Side-chain swaps in a nanobody modelled against a DUF4404 family protein

The starting design was a 123-residue nanobody (VHH), modelled against a helical surface and adjoining loop of a DUF4404 family protein from Vibrionaceae.

Target sequence: MNQNVENAIQQVLDQIDDSPVMSVLAGVLKSQIDRQKVELEELLAAREQGLLTGDEFEVELEREKLIAEAEVLTAQIATKAEVQKAVNKAFNVLLKSVAV

Starting design: QVKLEESGGGSVQAGGSLRLSCAASGHTYSTAIMGWFRQVPGKEREGVARISISRGYIWYADSVRDRFTISQDNAKNTVYLQMNSLKLEDTAIYYCTLYLFLSGGSSGSITVWGQGTQVTVSS

The two are predicted to dock like this:
């Protein structure tokens, strides 16, 4: 399950790596997602195993997304808009991984 | 190597209560989903209850909702199933399960099964 999701996240991060600043942002965001990996994997498994509804999963995933956004902003690498765009793209991979 | 040890099964009259325990031994990963399945001989196994160990998300089958309660004691690596208001149709072999999710693809997800414990409800 997680290897395909990890690969898709990496592909998204590779696509935003189009300048020196965005290369640093992609790296910092990847590191932040890795720090949240256990929590994110529990959310994915809970959705797949029926412990969370789709709506409950989205609420929990949004909470994790806001944590990642806040942590990446603390690094002062990119604008809020750039960070939000990158974080949204990466977390859309997670959202879609449990939907057909 | 993770092993599951069930206890607490036995015989009880309808309307009675039993508490099943499942202790996980060996190295327990930081995130897992534990739960219970049951099987009546000649029928397929069915899920009864599940709990995510870290976040505490809980699921119950409709047939047991409001009668059964799943809980955990993380200090003992143990999950409990409190079964109240037992019915004849609750008679089955109850299996503890542990679903481990690990980073790095599908090979990092496994399900461990206990040996099963008999629950018999009589009128």
């Amino acid at each position: 399950m997680n290897q395909n999701v990890e690969n898709a996240i990496q592909q998204v991060l590779d696509q935003i790596d189009d300048s020196p600043v965005m290369s640093v942002l992609a790296g910092v965001l990847k590191s932040q997602i890795d720090r949240q990996k256990v929590e994110l994997e529990e959310l994915l498994a809970a959705r797949e195993q029926g412990l969370l509804t789709g709506d409950e999963f989205e609420v929990e995933l949004e909470r994790e997304k806001l944590i990642a956004e806040a942590e990446v902003l603390t690094a002062q690498i990119a604008t809020k808009a750039e960070v939000q765009k990158a974080v949204n793209k990466a977390f859309n991979v997670l959202l879609k991984s449990v939907a057909v | 190597q993770v092993k599951l040890e069930e206890s607490g099964g036995g015989s009880v009259q309808a309307g009675g209560s039993l508490r099943l325990s499942c202790a996980a031994s060996g190295h327990t990963y930081s995130t897992a989903i534990m739960g219970w399945f049951r099987q009546v001989p000649g029928k397929e196994r069915e899920g009864v209850a599940r709990i995510s160990i870290s976040r505490g998300y809980i699921w119950y089958a409709d047939s047991v909702r409001d009668r059964f309660t799943i809980s955990q004691d993380n200090a003992k690596n143990t999950v409990y199933l409190q079964m109240n208001s037992l019915k004849l149709e609750d008679t089955a072999i109850y299996y503890c399960t542990l679903y481990l999710f690990l980073s790095g693809g599908s090979s990092g997800s496994i399900t461990v099964w206990g040996q099963g414990t008999q629950v018999t409800v009589s009128s």

All structures and binding changes were computed predictions, not measurements. Numbering ran sequentially along each chain and followed no antibody scheme.

In the binder's CDR2, Ser52 and Ser54 hydrogen-bonded to target Glu42, Arg55 formed salt bridges with target Glu39, Glu60 and Glu64, and Arg50 hydrogen-bonded to the backbone of target Gln49. Binder Tyr57 covered a hydrophobic patch that included target Leu51, which binder Ile33, Arg50 and Trp59 also touched. Thr31 of CDR1 and Tyr99 and Phe101 of CDR3 lay along the target helix between Val38 and Gln49. Each design was compared with the best so far, the incumbent.

Design 1. The Leu102Pro mutation was predicted to spare affinity for the target. In CDR3, leucine had only grazed target Asn2, and proline only grazed Met1, so little seemed to rest on this side chain. The swap was not kept.

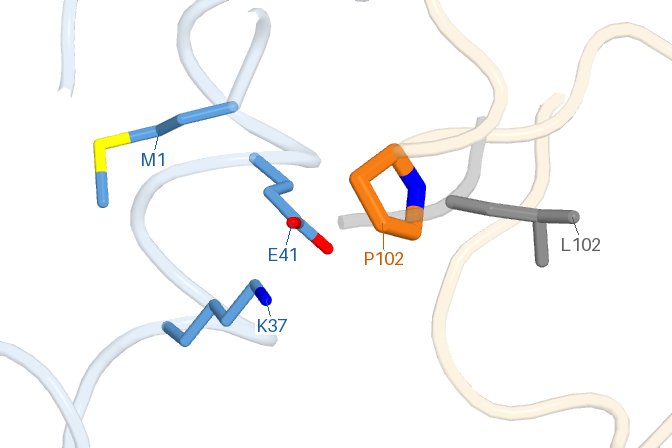
Leu102Pro, with the old side chain in gray, the new one in orange, and target Met1, Lys37 and Glu41 in blue. Throughout, dashed lines are the polar contacts of just the one model drawn; only those that persist from model to model count as bonds in the text.

Design 2. Introducing Tyr57Val lowered predicted binding. The CDR2 tyrosine had lain against target Leu43, Ala46, Leu51, Leu52 and Glu60, and hydrogen-bonded to Glu60. The variant could not be placed reliably, but valine was probably too short to cover this patch.

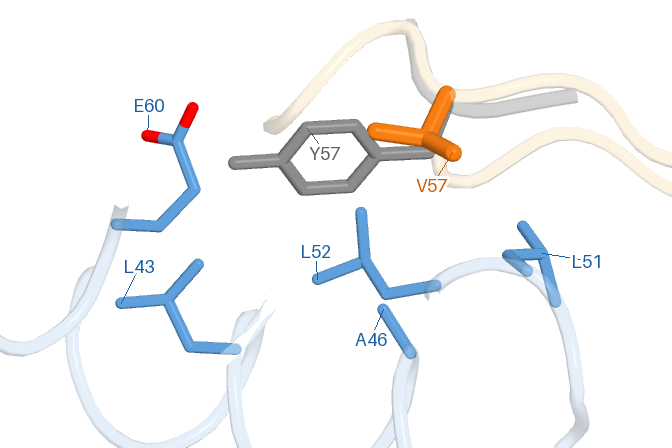
Tyr57Val laid onto the incumbent's pose, with target Leu43, Ala46, Leu51, Leu52 and Glu60.

Design 3. When the binder took on Gly56Gln, its modelled engagement was preserved. Either residue at this CDR2 position only brushed target Glu42. Binder Thr31 and Phe101 adjusted their contacts without net benefit, and the incumbent stayed.

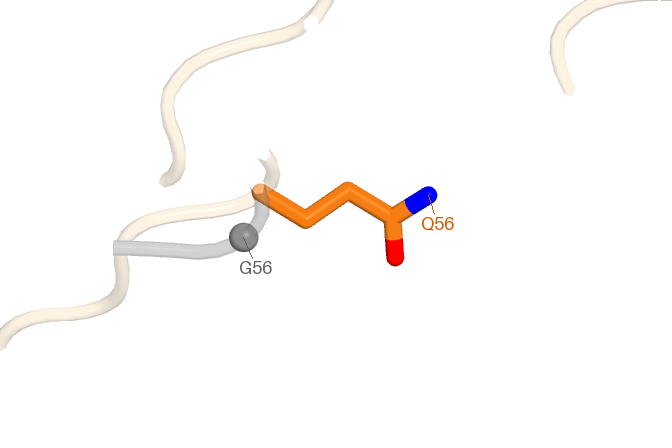
Gly56Gln, with no target residue near enough to be drawn.

Design 4. The prediction was that Ser106Asn left binding unchanged. Neither side chain at this CDR3 position held a stable contact with the target, which probably explained the indifference. Serine was retained.

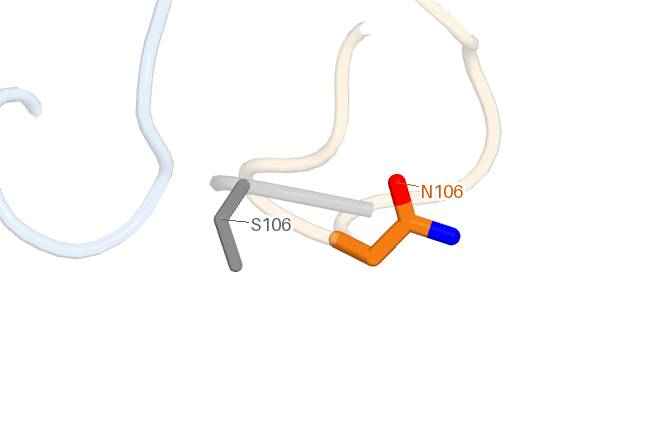
Ser106Asn, with the old binder laid onto the new pose and no target residue within drawing range.

Design 5. Had the binder taken on Phe101Ser, the expected result would have been no change in binding. The CDR3 ring had rested on target Glu41, Glu42 and Ala45. Serine instead hydrogen-bonded to target Asn2, while binder Thr31 reached Glu41, perhaps offsetting the lost packing. The incumbent stood.

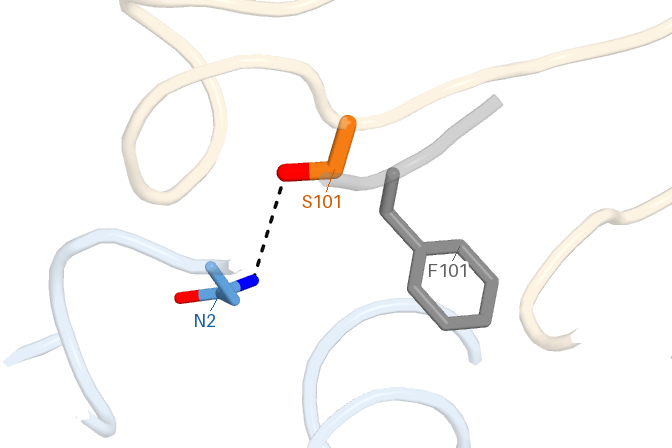
Phe101Ser beside target Asn2, with the old binder laid onto the new pose.

Design 6. The Gly105Glu mutation compromised predicted affinity. This CDR3 glycine had skimmed target Met1, Asn2 and Gln3, and the variant had no dependable placement. An added negative charge may have been unwelcome near so acidic a surface, although no contacts were available to confirm this.

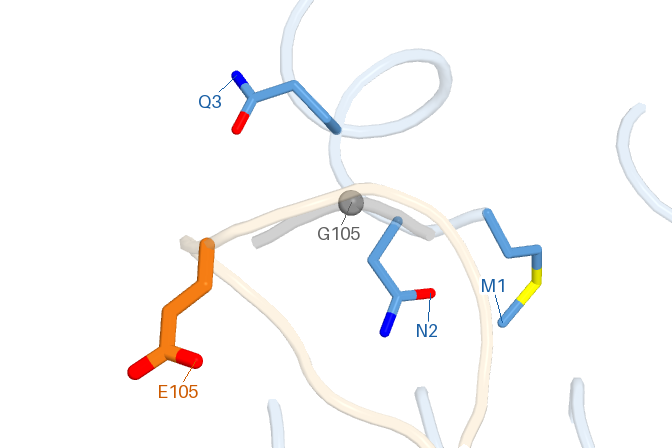
Gly105Glu laid onto the incumbent's pose, with target Met1, Asn2 and Gln3.

Design 7. Introducing Gly105Ser left modelled binding intact. Glycine's light touch gave way to a hydrogen bond between the serine backbone and that of target Gln3, and binder Ser103 bonded to target Lys37. Binder Phe101 lost contact with target Glu42. The small, neutral residue was tolerated but not adopted.

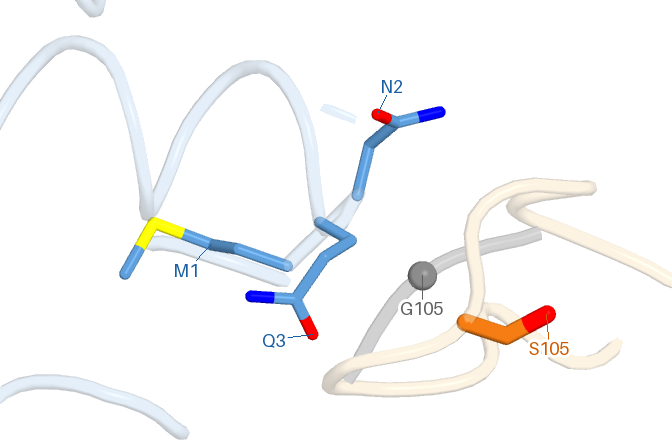
Gly105Ser with target Met1, Asn2 and Gln3.

Design 8. With Gly104Lys, the binder's predicted engagement was preserved. Glycine had grazed target Gln3 and Glu6, whereas lysine reached from CDR3 to target Ser97 and hydrogen-bonded to its backbone. This peripheral contact apparently added little, and the incumbent remained.

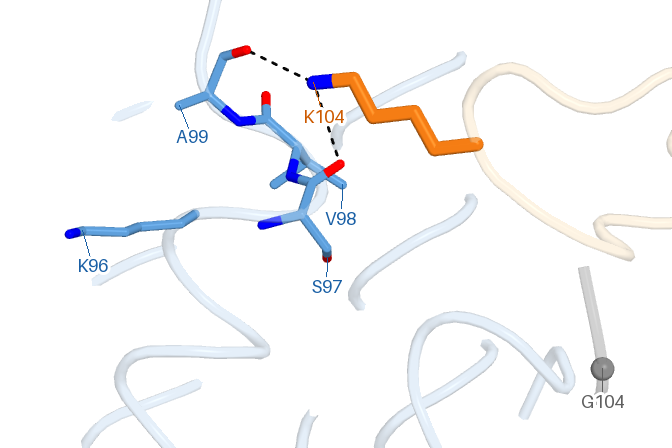
Gly104Lys with target Lys96, Ser97, Val98 and Ala99, the old binder laid onto the new pose.

Design 9. The prediction was that Tyr57Trp strengthened binding. Tryptophan gave up the hydrogen bond to target Glu60, but kept tyrosine's packing partners and added Glu42. The pose shifted, costing binder Ser52 its packing against Glu42, and Ser54 and Arg55 their backbone hydrogen bonds to it. Broader coverage by the indole ring may have outweighed these losses. This design became the incumbent.

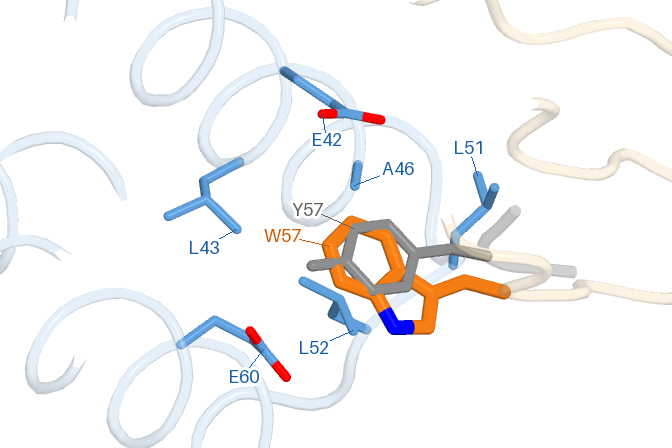
Tyr57Trp with target Glu42, Leu43, Ala46, Leu51, Leu52 and Glu60.

Design 10. Had the binder taken on Ile33Tyr, the expected result would have been a large loss of binding. The CDR1 isoleucine had sat against target Ala45 and Leu51, and no trustworthy pose emerged for the variant. This central position probably lacked room for a long, polar-tipped ring.

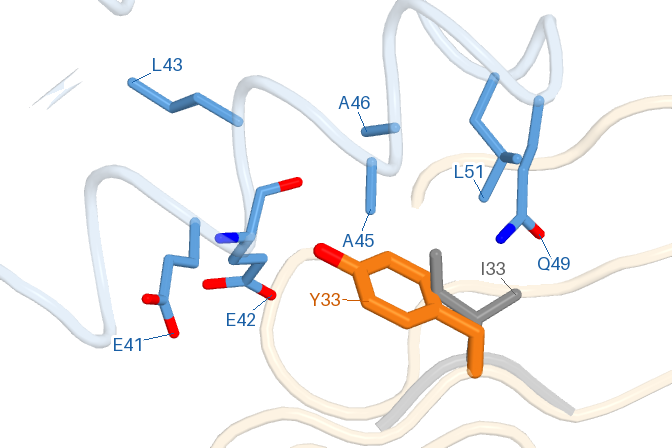
Ile33Tyr laid onto the incumbent's pose, with target residues including Ala45, Gln49 and Leu51.

Design 11. The Tyr99Leu mutation boosted predicted affinity. The CDR3 tyrosine had pressed against target Ala45, while leucine made only glancing contact with Ala45 and Gln49, and binder Ile33 lost contact with target Leu51. The contacts did not explain the gain. Leu99 was carried forward with Trp57.

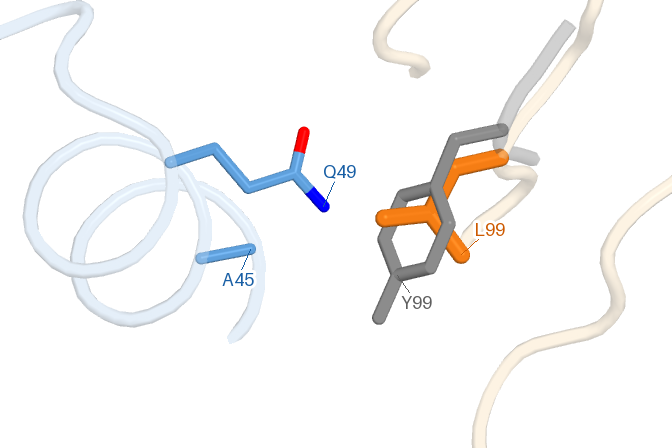
Tyr99Leu with target Ala45 and Gln49.

Design 12. Introducing Trp57Tyr, a reversion, left computed binding intact. Tyrosine exchanged contact with target Ala46 for Glu56 and restored the Glu60 hydrogen bond. Target Glu42 gained a salt bridge with binder Arg55 but lost its hydrogen bond from Ser54. Tryptophan's earlier advantage thus seemed to depend on context, although it stayed in the incumbent.

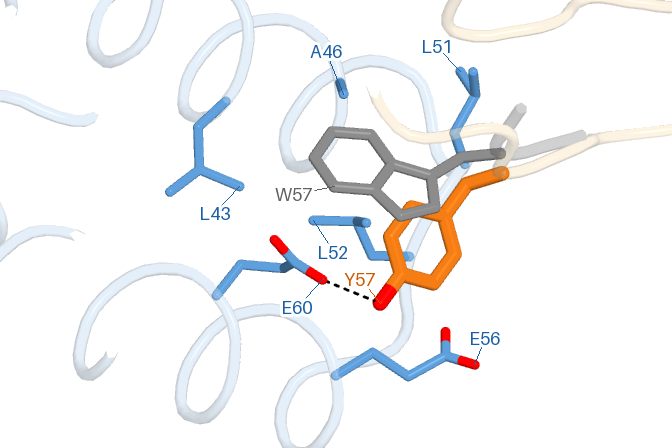
Trp57Tyr with target Leu43, Ala46, Leu51, Leu52, Glu56 and Glu60.

Design 13. When the binder took on Gly105Pro, its modelled engagement was preserved. The glycine backbone had by then been hydrogen-bonded to target Lys37, whereas proline made no lasting contact and binder Phe101 picked up target Met1. The bond appeared dispensable, and the incumbent was unchanged.

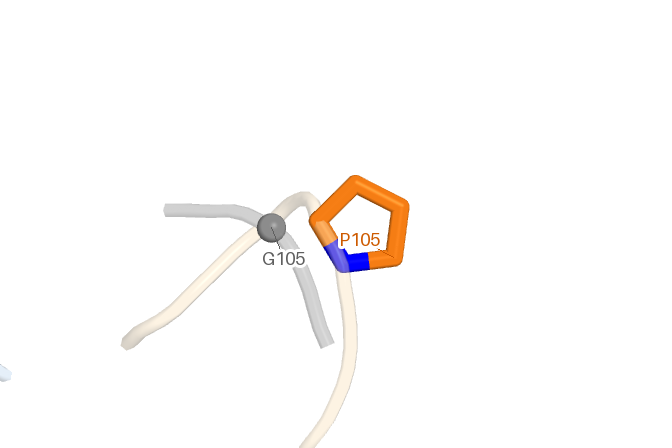
Gly105Pro, with no target residue close enough to appear.

Design 14. Ser52Leu was expected to strengthen binding. The CDR2 serine's hydrogen bond to target Glu42 was replaced by packing against the same residue, and the pose shifted. Binder Ile33 gained target Gln49 and Leu51, and binder Arg50 left Leu51 but added a hydrogen bond to Gln49. Binder Thr31 withdrew from target Val38 and Glu42. Leucine may have seated the binder better around Gln49, and it joined the incumbent.

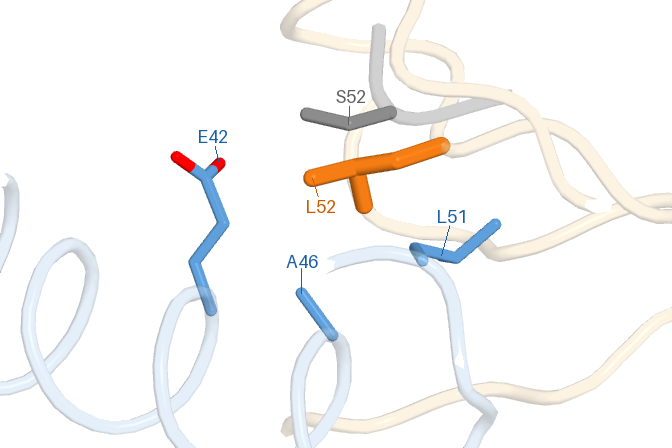
Ser52Leu with target Glu42, Ala46 and Leu51.

Design 15. Had the binder taken on Ser106Gly, the predicted result would have been no change in binding. Neither residue engaged the target consistently, so removing this CDR3 side chain apparently cost nothing. The swap was not kept.

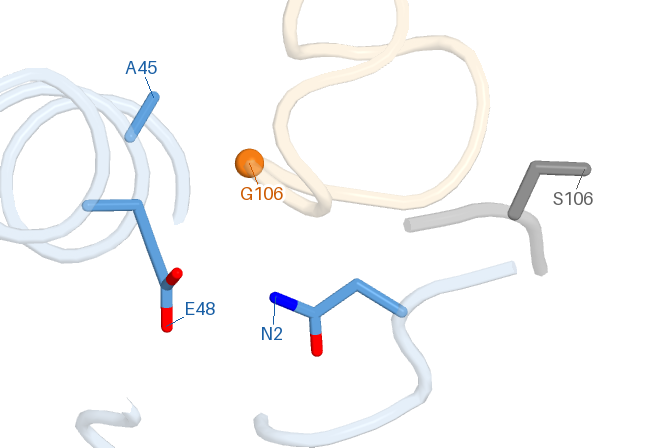
Ser106Gly with target Asn2, Ala45 and Glu48, the old binder laid onto the new pose.

Design 16. The Arg50Ser mutation severely compromised predicted affinity. The CDR2 arginine had hydrogen-bonded to the backbone and side chain of target Gln49, while serine merely brushed Leu51. The pose moved, and binder Ile33 and Leu99 lost contact with Gln49, Ile33 also leaving Leu51. New contacts from binder Trp57 to target Leu51 and binder Ser107 to target Glu41 did not compensate. Arginine's long reach had probably anchored this part of the interface.

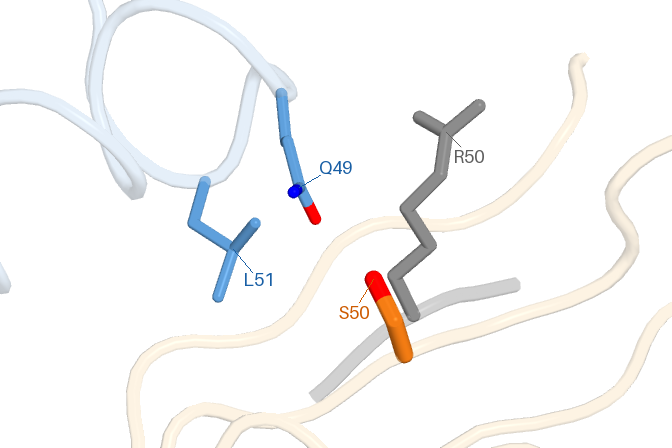
Arg50Ser with target Gln49 and Leu51.

The best design overall was design 14, Ser52Leu/Tyr57Trp/Tyr99Leu. It was predicted to bind far better than the start, with moderate confidence in its modelled interface.

Final design: QVKLEESGGGSVQAGGSLRLSCAASGHTYSTAIMGWFRQVPGKEREGVARILISRGWIWYADSVRDRFTISQDNAKNTVYLQMNSLKLEDTAIYYCTLLLFLSGGSSGSITVWGQGTQVTVSS

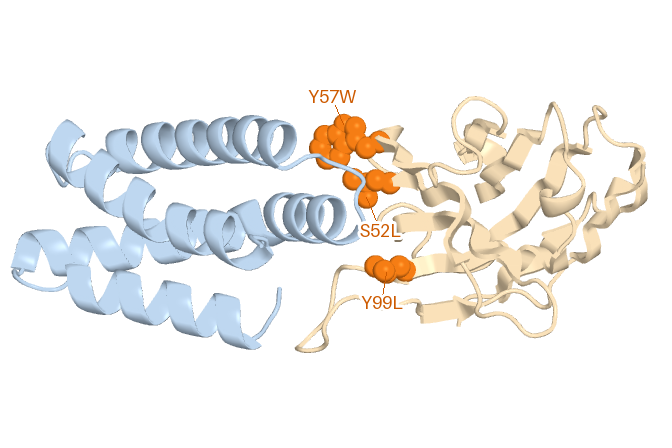
The final complex, with the target in pale blue, the binder in pale orange and the Ser52Leu/Tyr57Trp/Tyr99Leu side chains as orange spheres.

The predictions favored a binder that held the target helix around Glu42 and Gln49 and covered the neighbouring leucine-rich patch. On the binder, this meant a long hydrogen-bond donor, arginine, at 50, a compact hydrophobic residue at 33, and a large aromatic at 57, where tyrosine matched tryptophan once Leu99 was present. Leucine was preferred to serine at 52 and to tyrosine at 99. Binder Ser54 met target Glu42, and Arg55 met Glu42 and Glu60, but neither was varied.

The predictions disfavored shortening binder residues 50 or 57, placing a bulky ring at 33, and introducing glutamate at 105. The other swaps tried between binder positions 101 and 106 were tolerated but brought no predicted gain, even when they added hydrogen bonds.